The starting design is a helical minibinder of 69 residues, modelled against a response regulator transcription factor from Pseudomonadota.

Starting design: SPYTEEELVRRFRRAYRRRREEAIRVVAEEAGLEEEDARSFTFEELVEVLLGNGINGEVFERVVRRLEN

Target, possibly a single domain of the protein: MQGDTGPAETGAHEEAPSLLSPREKEVLALITKGFTTVEVARMLDLSHFTVRTFVRRIYSKLEVTSKAEAIYEARTLGLLNS

Folding the sequences together gives this model.
């Protein structure tokens, strides 16, 4: 229910698919495959700082502080399709 | 001498307060963001993106000039 339109904000009920924008999911997917932020920037035709801003937003939304935590949380929440 | 980062941020803040929707559109265009993502960014996030684009603040200066015209 907490999908694309829900206003609810509880720690236990946060649903990751609607939490991240399409671009944020794209950045996360590349990060989890092991690409560096510089590589992601080149692949998506974005500046390195723009990618770093996306990564920081992703970490904040997932409530994590490291790449390893982000990968674990993303897999747990079903944010990674591959 | 050239503009400082603090001056560019101040001018951008003024333009953003006055014309938020146009500021979002201009930042998205100049930084290569989708408008939806740029709209979701906080002011501070937009500044971070602008500071990281271009050489020596060229993108940031261009954005500010466009918004002031």
């Amino acid at each position: 229910m907490q999908g694309d339109t829900g206003p609810a904000e509880t720690g236990a009920h946060e649903e990751a698919p609607s939490l991240l924008s399409p671009r944020e999911k794209e950045v996360l997917a590349l990060i989890t495959k092991g690409f560096t932020t510089v590589e992601v920037a080149r692949m998506l035709d974005l500046s390195h700082f723009t990618v770093r801003t996306f990564v920081r937003r992703i970490y904040s939304k997932l409530e994590v502080t490291s790449k390893a935590e982000a990968i674990y949380e993303a897999r747990t929440l079903g944010l990674l399709n591959s | 001498s050239p503009y400082t980062e603090e001056e560019l941020v101040r001018r951008f803040r003024r333009a953003y307060r006055r014309r938020r929707e146009e500021a979002i559109r201009v930042v998205a265009e100049e930084a290569g963001l989708e408008e939806e993502d740029a709209r979701s960014f906080t002011f501070e996030e937009l500044v971070e993106v602008l500071l990281g684009n271009g050489i020596n603040g060229e993108v940031f200066e261009r954005v500010v000039r466009r918004l002031e015209n």

The binder's third and fourth helices and nearby loops lie against a mostly helical site. Binder Leu33 and Phe41 cover target Phe54, while binder Glu45 and Glu48 face the positive charges around target Arg56 and Arg57. All structures and outcomes here are computed, not measured, with each effect resting on how a structure prediction model rates the interface. Substitutions are made in the binder, and each design is compared with the template, the best design so far.

The first design is p.Ala31Phe/p.Ser40Asp/p.Gly52Val. Binder Ser40 hydrogen-bonds to target Arg57, Ala31 grazes target Leu46, and Gly52 grazes target Ser47 and Phe49. The set is predicted to impair binding. No reliable pose emerges, and the responsibility cannot be divided among the three.

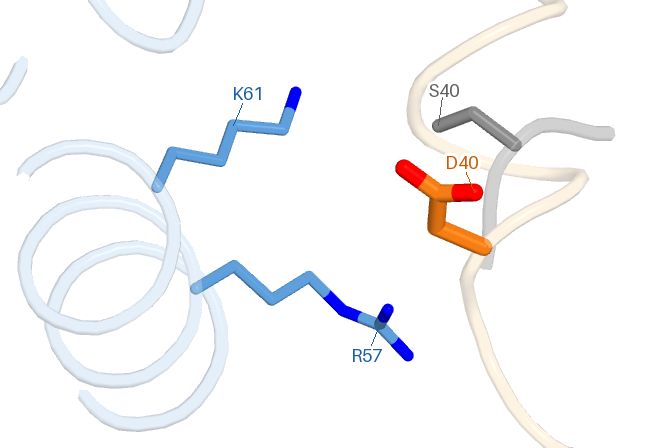
Position 40 in p.Ser40Asp near target Arg57 and Lys61, with the old side chain gray, the new one orange and target residues blue. Here and below, any dashes link polar atoms that lie close in one sampled model; some don't hold up in repeat predictions, and the text doesn't count them.

Next, p.Val9Thr alters a first-helix residue with no lasting target contact. Predicted binding is essentially unchanged, as might be expected away from the interface, although the pose is uncertain.

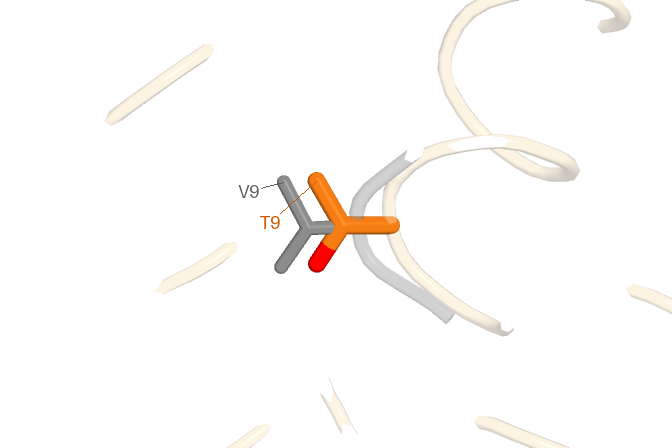
The p.Val9Thr site, with no target residue close enough to draw.

In p.Ala31Leu/p.Glu45Pro/p.Ile55Pro, binder Glu45 starts out against target Thr53, salt-bridged to Arg56 and Arg57. Ala31 skims target Leu46, and Ile55 has no regular partner. This design is less likely to bind, by the model, and has no settled placement. Proline at 45 removes the charge and may distort the helix.

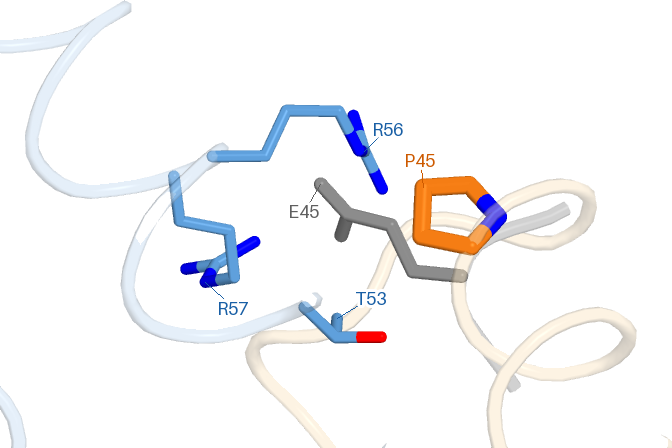
The p.Glu45Pro variant laid onto the template's pose, with target Thr53, Arg56 and Arg57.

The design p.Ser40Tyr/p.Phe41Tyr/p.Glu45Gln changes three binder residues touching target Arg57, with Phe41 also resting on target Thr53 and Phe54. It is predicted to diminish binding. The pose is unresolved, but glutamine cannot form salt bridges, and the tyrosines may crowd the site.

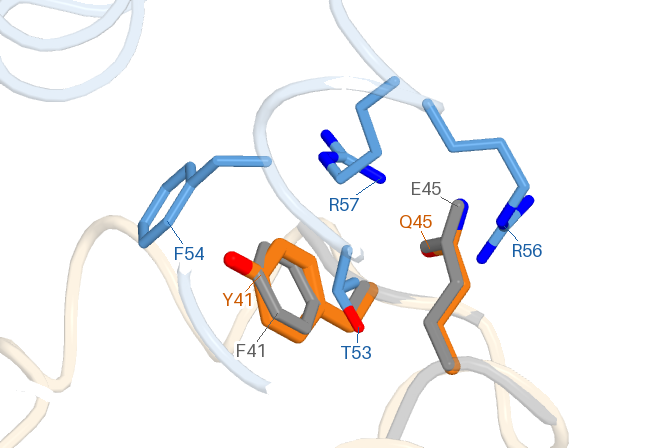
The p.Phe41Tyr and p.Glu45Gln side chains on the template's pose, with target Thr53, Phe54, Arg56 and Arg57.

With p.Asp37Ala/p.Phe41Leu/p.Glu48Tyr, the contacts concerned are binder Asp37's hydrogen bond to target Ser21, the packing of Asp37 and Phe41 on target Phe54, and Glu48's salt bridge to target Arg56. The model rates binding as less likely and finds no dependable pose. Losing two acids and an aromatic ring could each contribute.

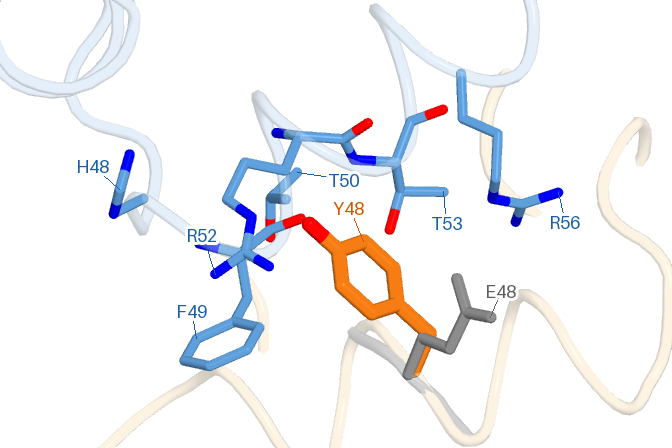
The p.Glu48Tyr side chain on the template's pose, among target His48, Phe49, Thr50, Arg52, Thr53 and Arg56.

On its own, p.Ser40Asp replaces the serine that hydrogen-bonds to target Arg57. It is predicted to improve binding and becomes the template. Asp40 keeps the backbone hydrogen bond and forms salt bridges with target Arg57 and Lys61, which apparently outweigh the like charge of nearby target Glu24. The first design's loss therefore probably involves its other substitutions.

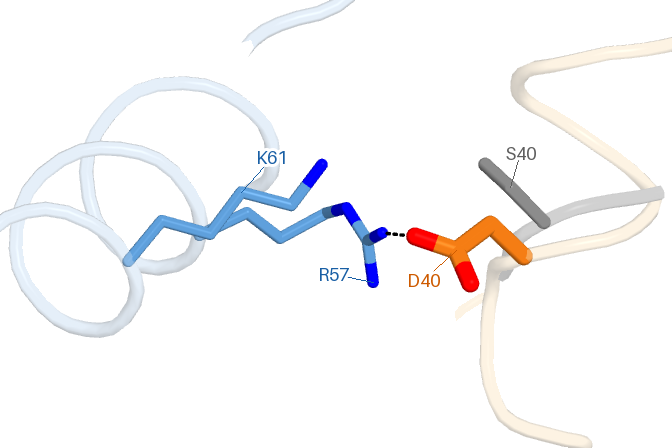
The p.Ser40Asp substitution beside target Arg57 and Lys61.

In p.Tyr3Trp/p.Phe41Trp/p.Phe60Leu, only binder Phe41 has steady contacts, with target Thr53, Phe54 and Arg57. The combination is predicted to boost binding, and all three substitutions carry forward. Trp41 covers the same residues, Trp3 and Leu60 stay off the interface, and binder Glu45 picks up a salt bridge to target Arg56. The larger ring may fill the site better, though its effect is not isolated.

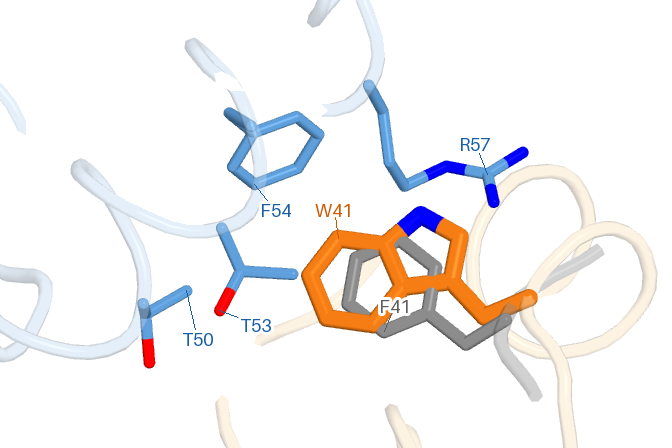
The p.Phe41Trp substitution against target Thr50, Thr53, Phe54 and Arg57.

The design p.Glu34Gln/p.Glu36Arg/p.Glu45Gly replaces three binder glutamates. Glu34 brushes target Arg23, Glu36 brushes target Ser21 and Pro22, and Glu45 pairs with target Arg56 and Arg57. It is far less likely to bind, by the model. No pose is trustworthy, but removing so much negative charge probably suits this arginine-rich surface poorly.

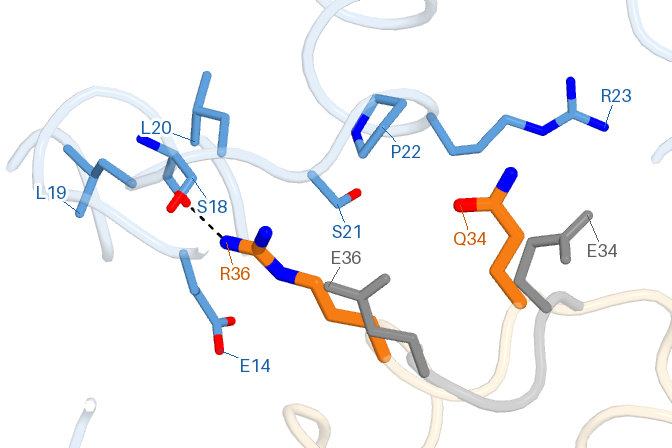
The p.Glu36Arg and p.Glu34Gln substitutions near target Glu14 and the stretch from Ser18 to Arg23.

In p.Ala31Leu/p.Leu33Glu/p.Glu48Leu, binder Leu33 initially leans on target Phe54. Ala31 lightly touches target Leu46, as Glu48 now does target Phe49 and Arg56. The set is predicted to impair binding severely, leaving the placement uncertain. A carboxylate beside the Phe54 ring is one plausible cause.

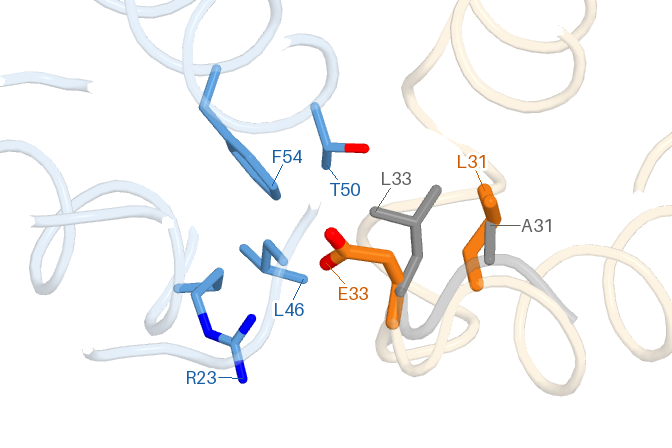
The p.Leu33Glu and p.Ala31Leu side chains on the template's pose, with target Arg23, Leu46, Thr50 and Phe54.

The single substitution p.Trp41Gln replaces the ring lying over target Thr53, Phe54 and Arg57. It is predicted to diminish binding sharply, and no convincing pose remains. A smaller, polar side chain presumably cannot supply the broad, flat packing surface.

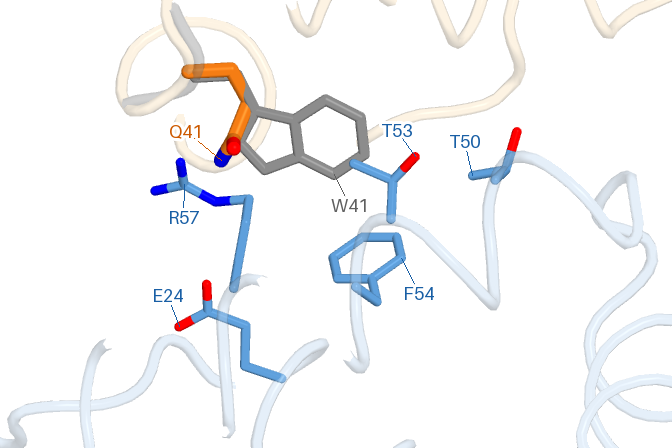
The p.Trp41Gln variant on the template's pose, with target Glu24, Thr50, Thr53, Phe54 and Arg57.

The design p.Leu33Phe/p.Glu34Asp/p.Asp37Glu alters binder Leu33 and Asp37, both against target Phe54, and Glu34, at the fringe of target Arg23. Asp37 also hydrogen-bonds to target Ser21, close to Glu24. By the model, binding becomes much less likely, with no clear pose. Every charge is preserved, so side-chain size and reach probably matter here.

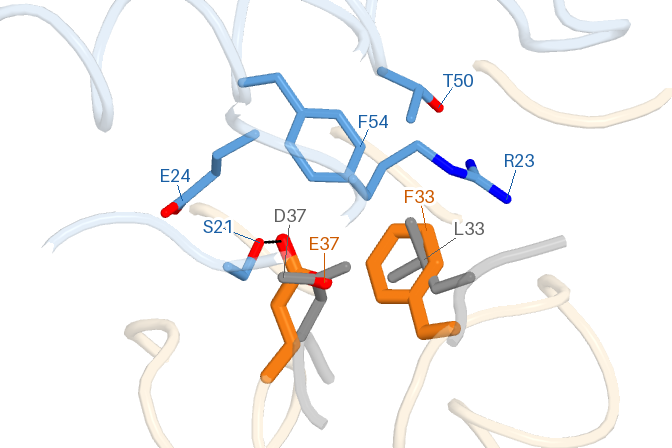
The p.Asp37Glu and p.Leu33Phe substitutions with target Ser21, Arg23, Glu24, Thr50 and Phe54.

In p.Ala31Leu/p.Val49Thr/p.Ile55Pro, binder Val49 begins against target Thr50, Ala31 skims target Leu46, and Ile55 lacks a steady contact. This design is more likely to bind, by the model, and becomes the template. Thr49 packs against target Phe49 and Thr50 and hydrogen-bonds to target Thr53. Leu31 only grazes target Leu46 and Thr50, and Pro55 stays clear. The new hydroxyl is a plausible but unisolated cause. Since Leu31 and Pro55 are tolerated here, p.Glu45Pro looks the likelier source of their earlier shared loss.

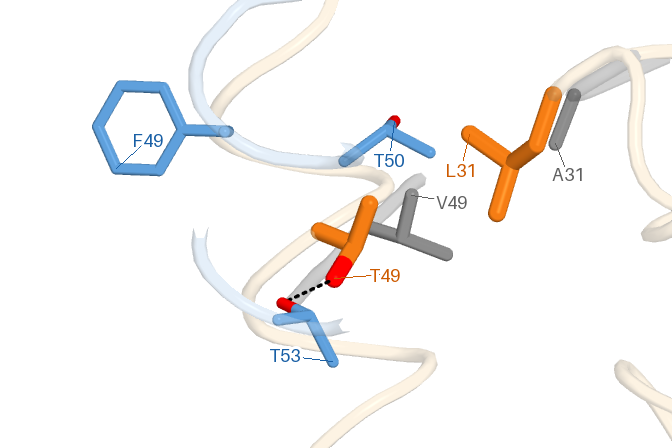
The p.Val49Thr and p.Ala31Leu substitutions, with target Phe49, Thr50 and Thr53.

With p.Gly32Gln/p.Glu45Lys/p.Gly52Tyr, the old binder glycines sit at the margins, Gly32 by target Arg23 and Leu46 and Gly52 by target Phe49. Glu45 is salt-bridged to target Arg57. The design is predicted to impair binding greatly and lacks a reliable pose. Charge reversal, added bulk or lost glycine flexibility could be responsible.

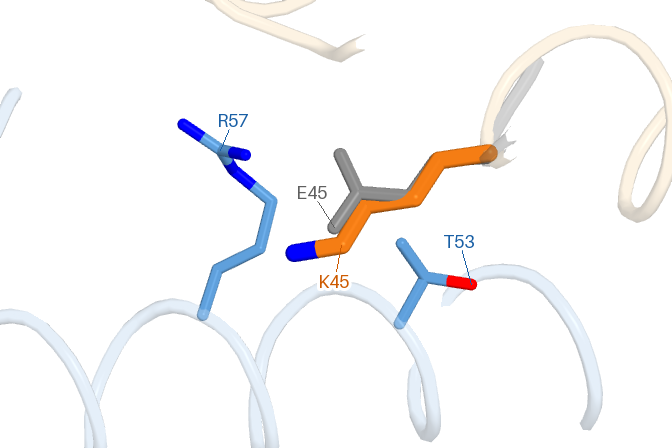
The p.Glu45Lys side chain on the template's pose, with target Thr53 and Arg57.

The design p.Leu31Phe/p.Leu33Ala/p.Glu45Asp changes binder Leu31 at the edge of target Leu46 and Thr50, Leu33 on target Phe54, and Glu45 against target Thr53 and Arg57. The model finds it far less likely to bind and cannot place it firmly. Alanine may leave Phe54 exposed, and aspartate may be too short for the salt bridge.

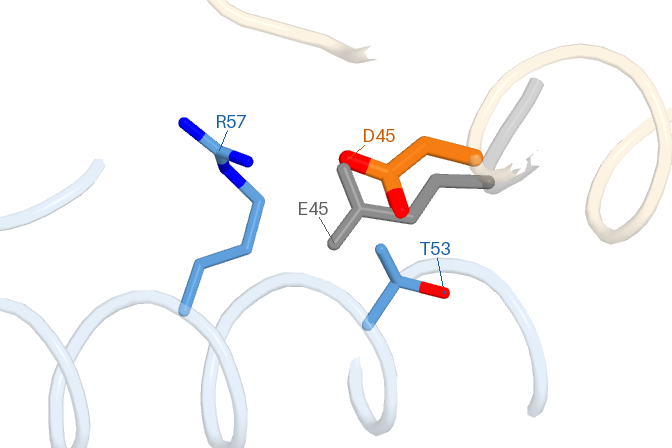
The p.Glu45Asp side chain on the template's pose, with target Thr53 and Arg57.

Alone, p.Leu33Lys replaces the leucine resting on target Phe54. This is predicted to diminish binding drastically. The pose is undetermined, but lysine would bring positive charge to a nonpolar contact near target Arg23. Losses in the designs carrying glutamate, phenylalanine or alanine here also fit a need for leucine's size and hydrophobicity.

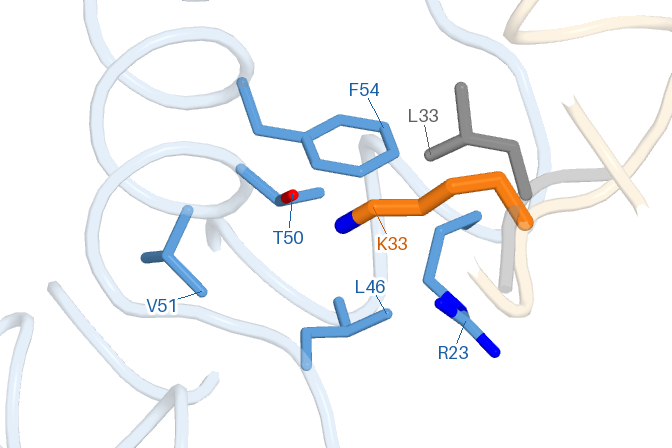
The p.Leu33Lys variant on the template's pose, with target Arg23, Leu46, Thr50, Val51 and Phe54.

In p.Glu35Pro/p.Asn53Thr, binder Glu35 has no regular partner, while Asn53 hydrogen-bonds to target Ser47 and Thr50. The pair is predicted to improve binding and enters the template. Binder Thr53 loses the bond to target Thr50 but keeps the one to Ser47 and now packs against that serine. Pro35 stays off the target and may steady the start of the third helix. Either could explain the gain.

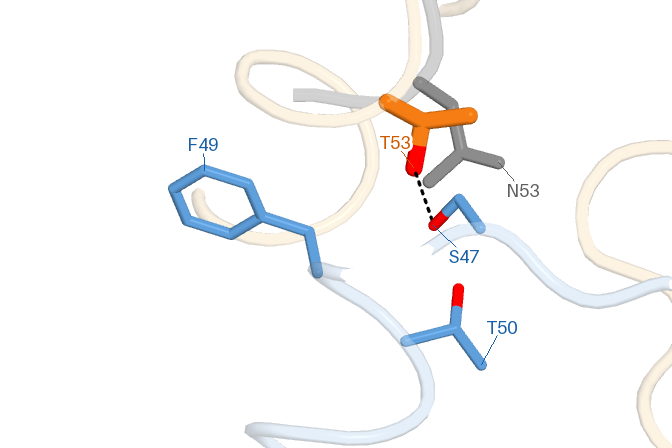
The p.Asn53Thr substitution beside target Ser47, Phe49 and Thr50.

By itself, p.Glu45Lys replaces the glutamate that lies on target Thr53 and bridges to Arg56 and Arg57. Binding is far less likely, by the model, and no firm pose is found. Repulsion from the arginines is the probable reason, consistent with the loss in every design that replaces Glu45.

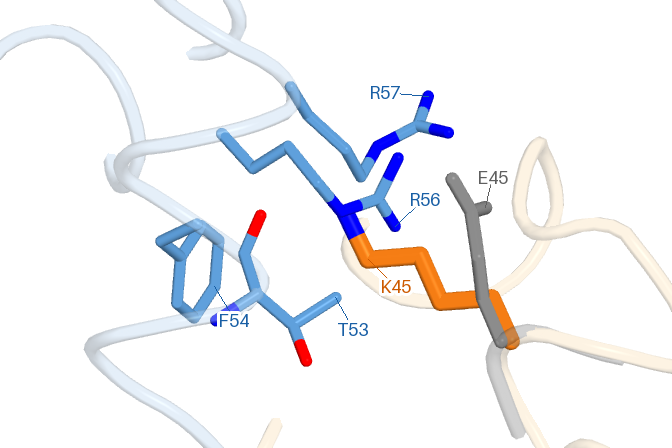
The p.Glu45Lys variant on the template's pose, with target Thr53, Phe54, Arg56 and Arg57.

The best design overall carries p.Tyr3Trp/p.Ala31Leu/p.Glu35Pro/p.Ser40Asp/p.Phe41Trp/p.Val49Thr/p.Asn53Thr/p.Ile55Pro/p.Phe60Leu. It is predicted to bind far better than the start, with a confidently modelled interface.

Final design: SPWTEEELVRRFRRAYRRRREEAIRVVAEELGLEPEDARDWTFEELVETLLGTGPNGEVLERVVRRLEN

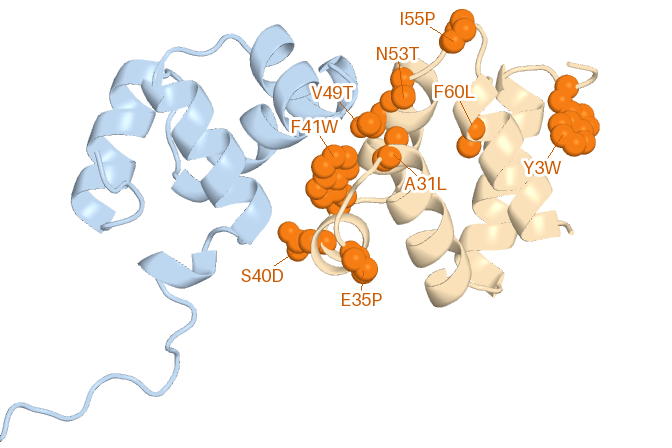
The whole final complex, with the target pale blue, the binder pale orange and side chains that differ from the start as orange spheres.

For this target, the predictions favor a nonpolar center ringed by acids and small polar groups. The center takes leucine at binder position 33, on target Phe54, and a large aromatic such as tryptophan at 41, spanning target Thr50, Thr53, Phe54 and Arg57. Binder Asp40 and Glu45 complement the basic patch of target Arg56, Arg57 and Lys61, while Asp37 hydrogen-bonds to target Ser21. Threonines at binder positions 49 and 53 bond to target Thr53 and Ser47 respectively, though their support comes only from combined substitutions. The clearest things to avoid are lysine at binder position 33 or 45 and trading the ring at 41 for a polar side chain such as glutamine. On less direct evidence, the predictions also disfavor shortening or neutralizing binder Glu45 and resizing Leu33 or Asp37.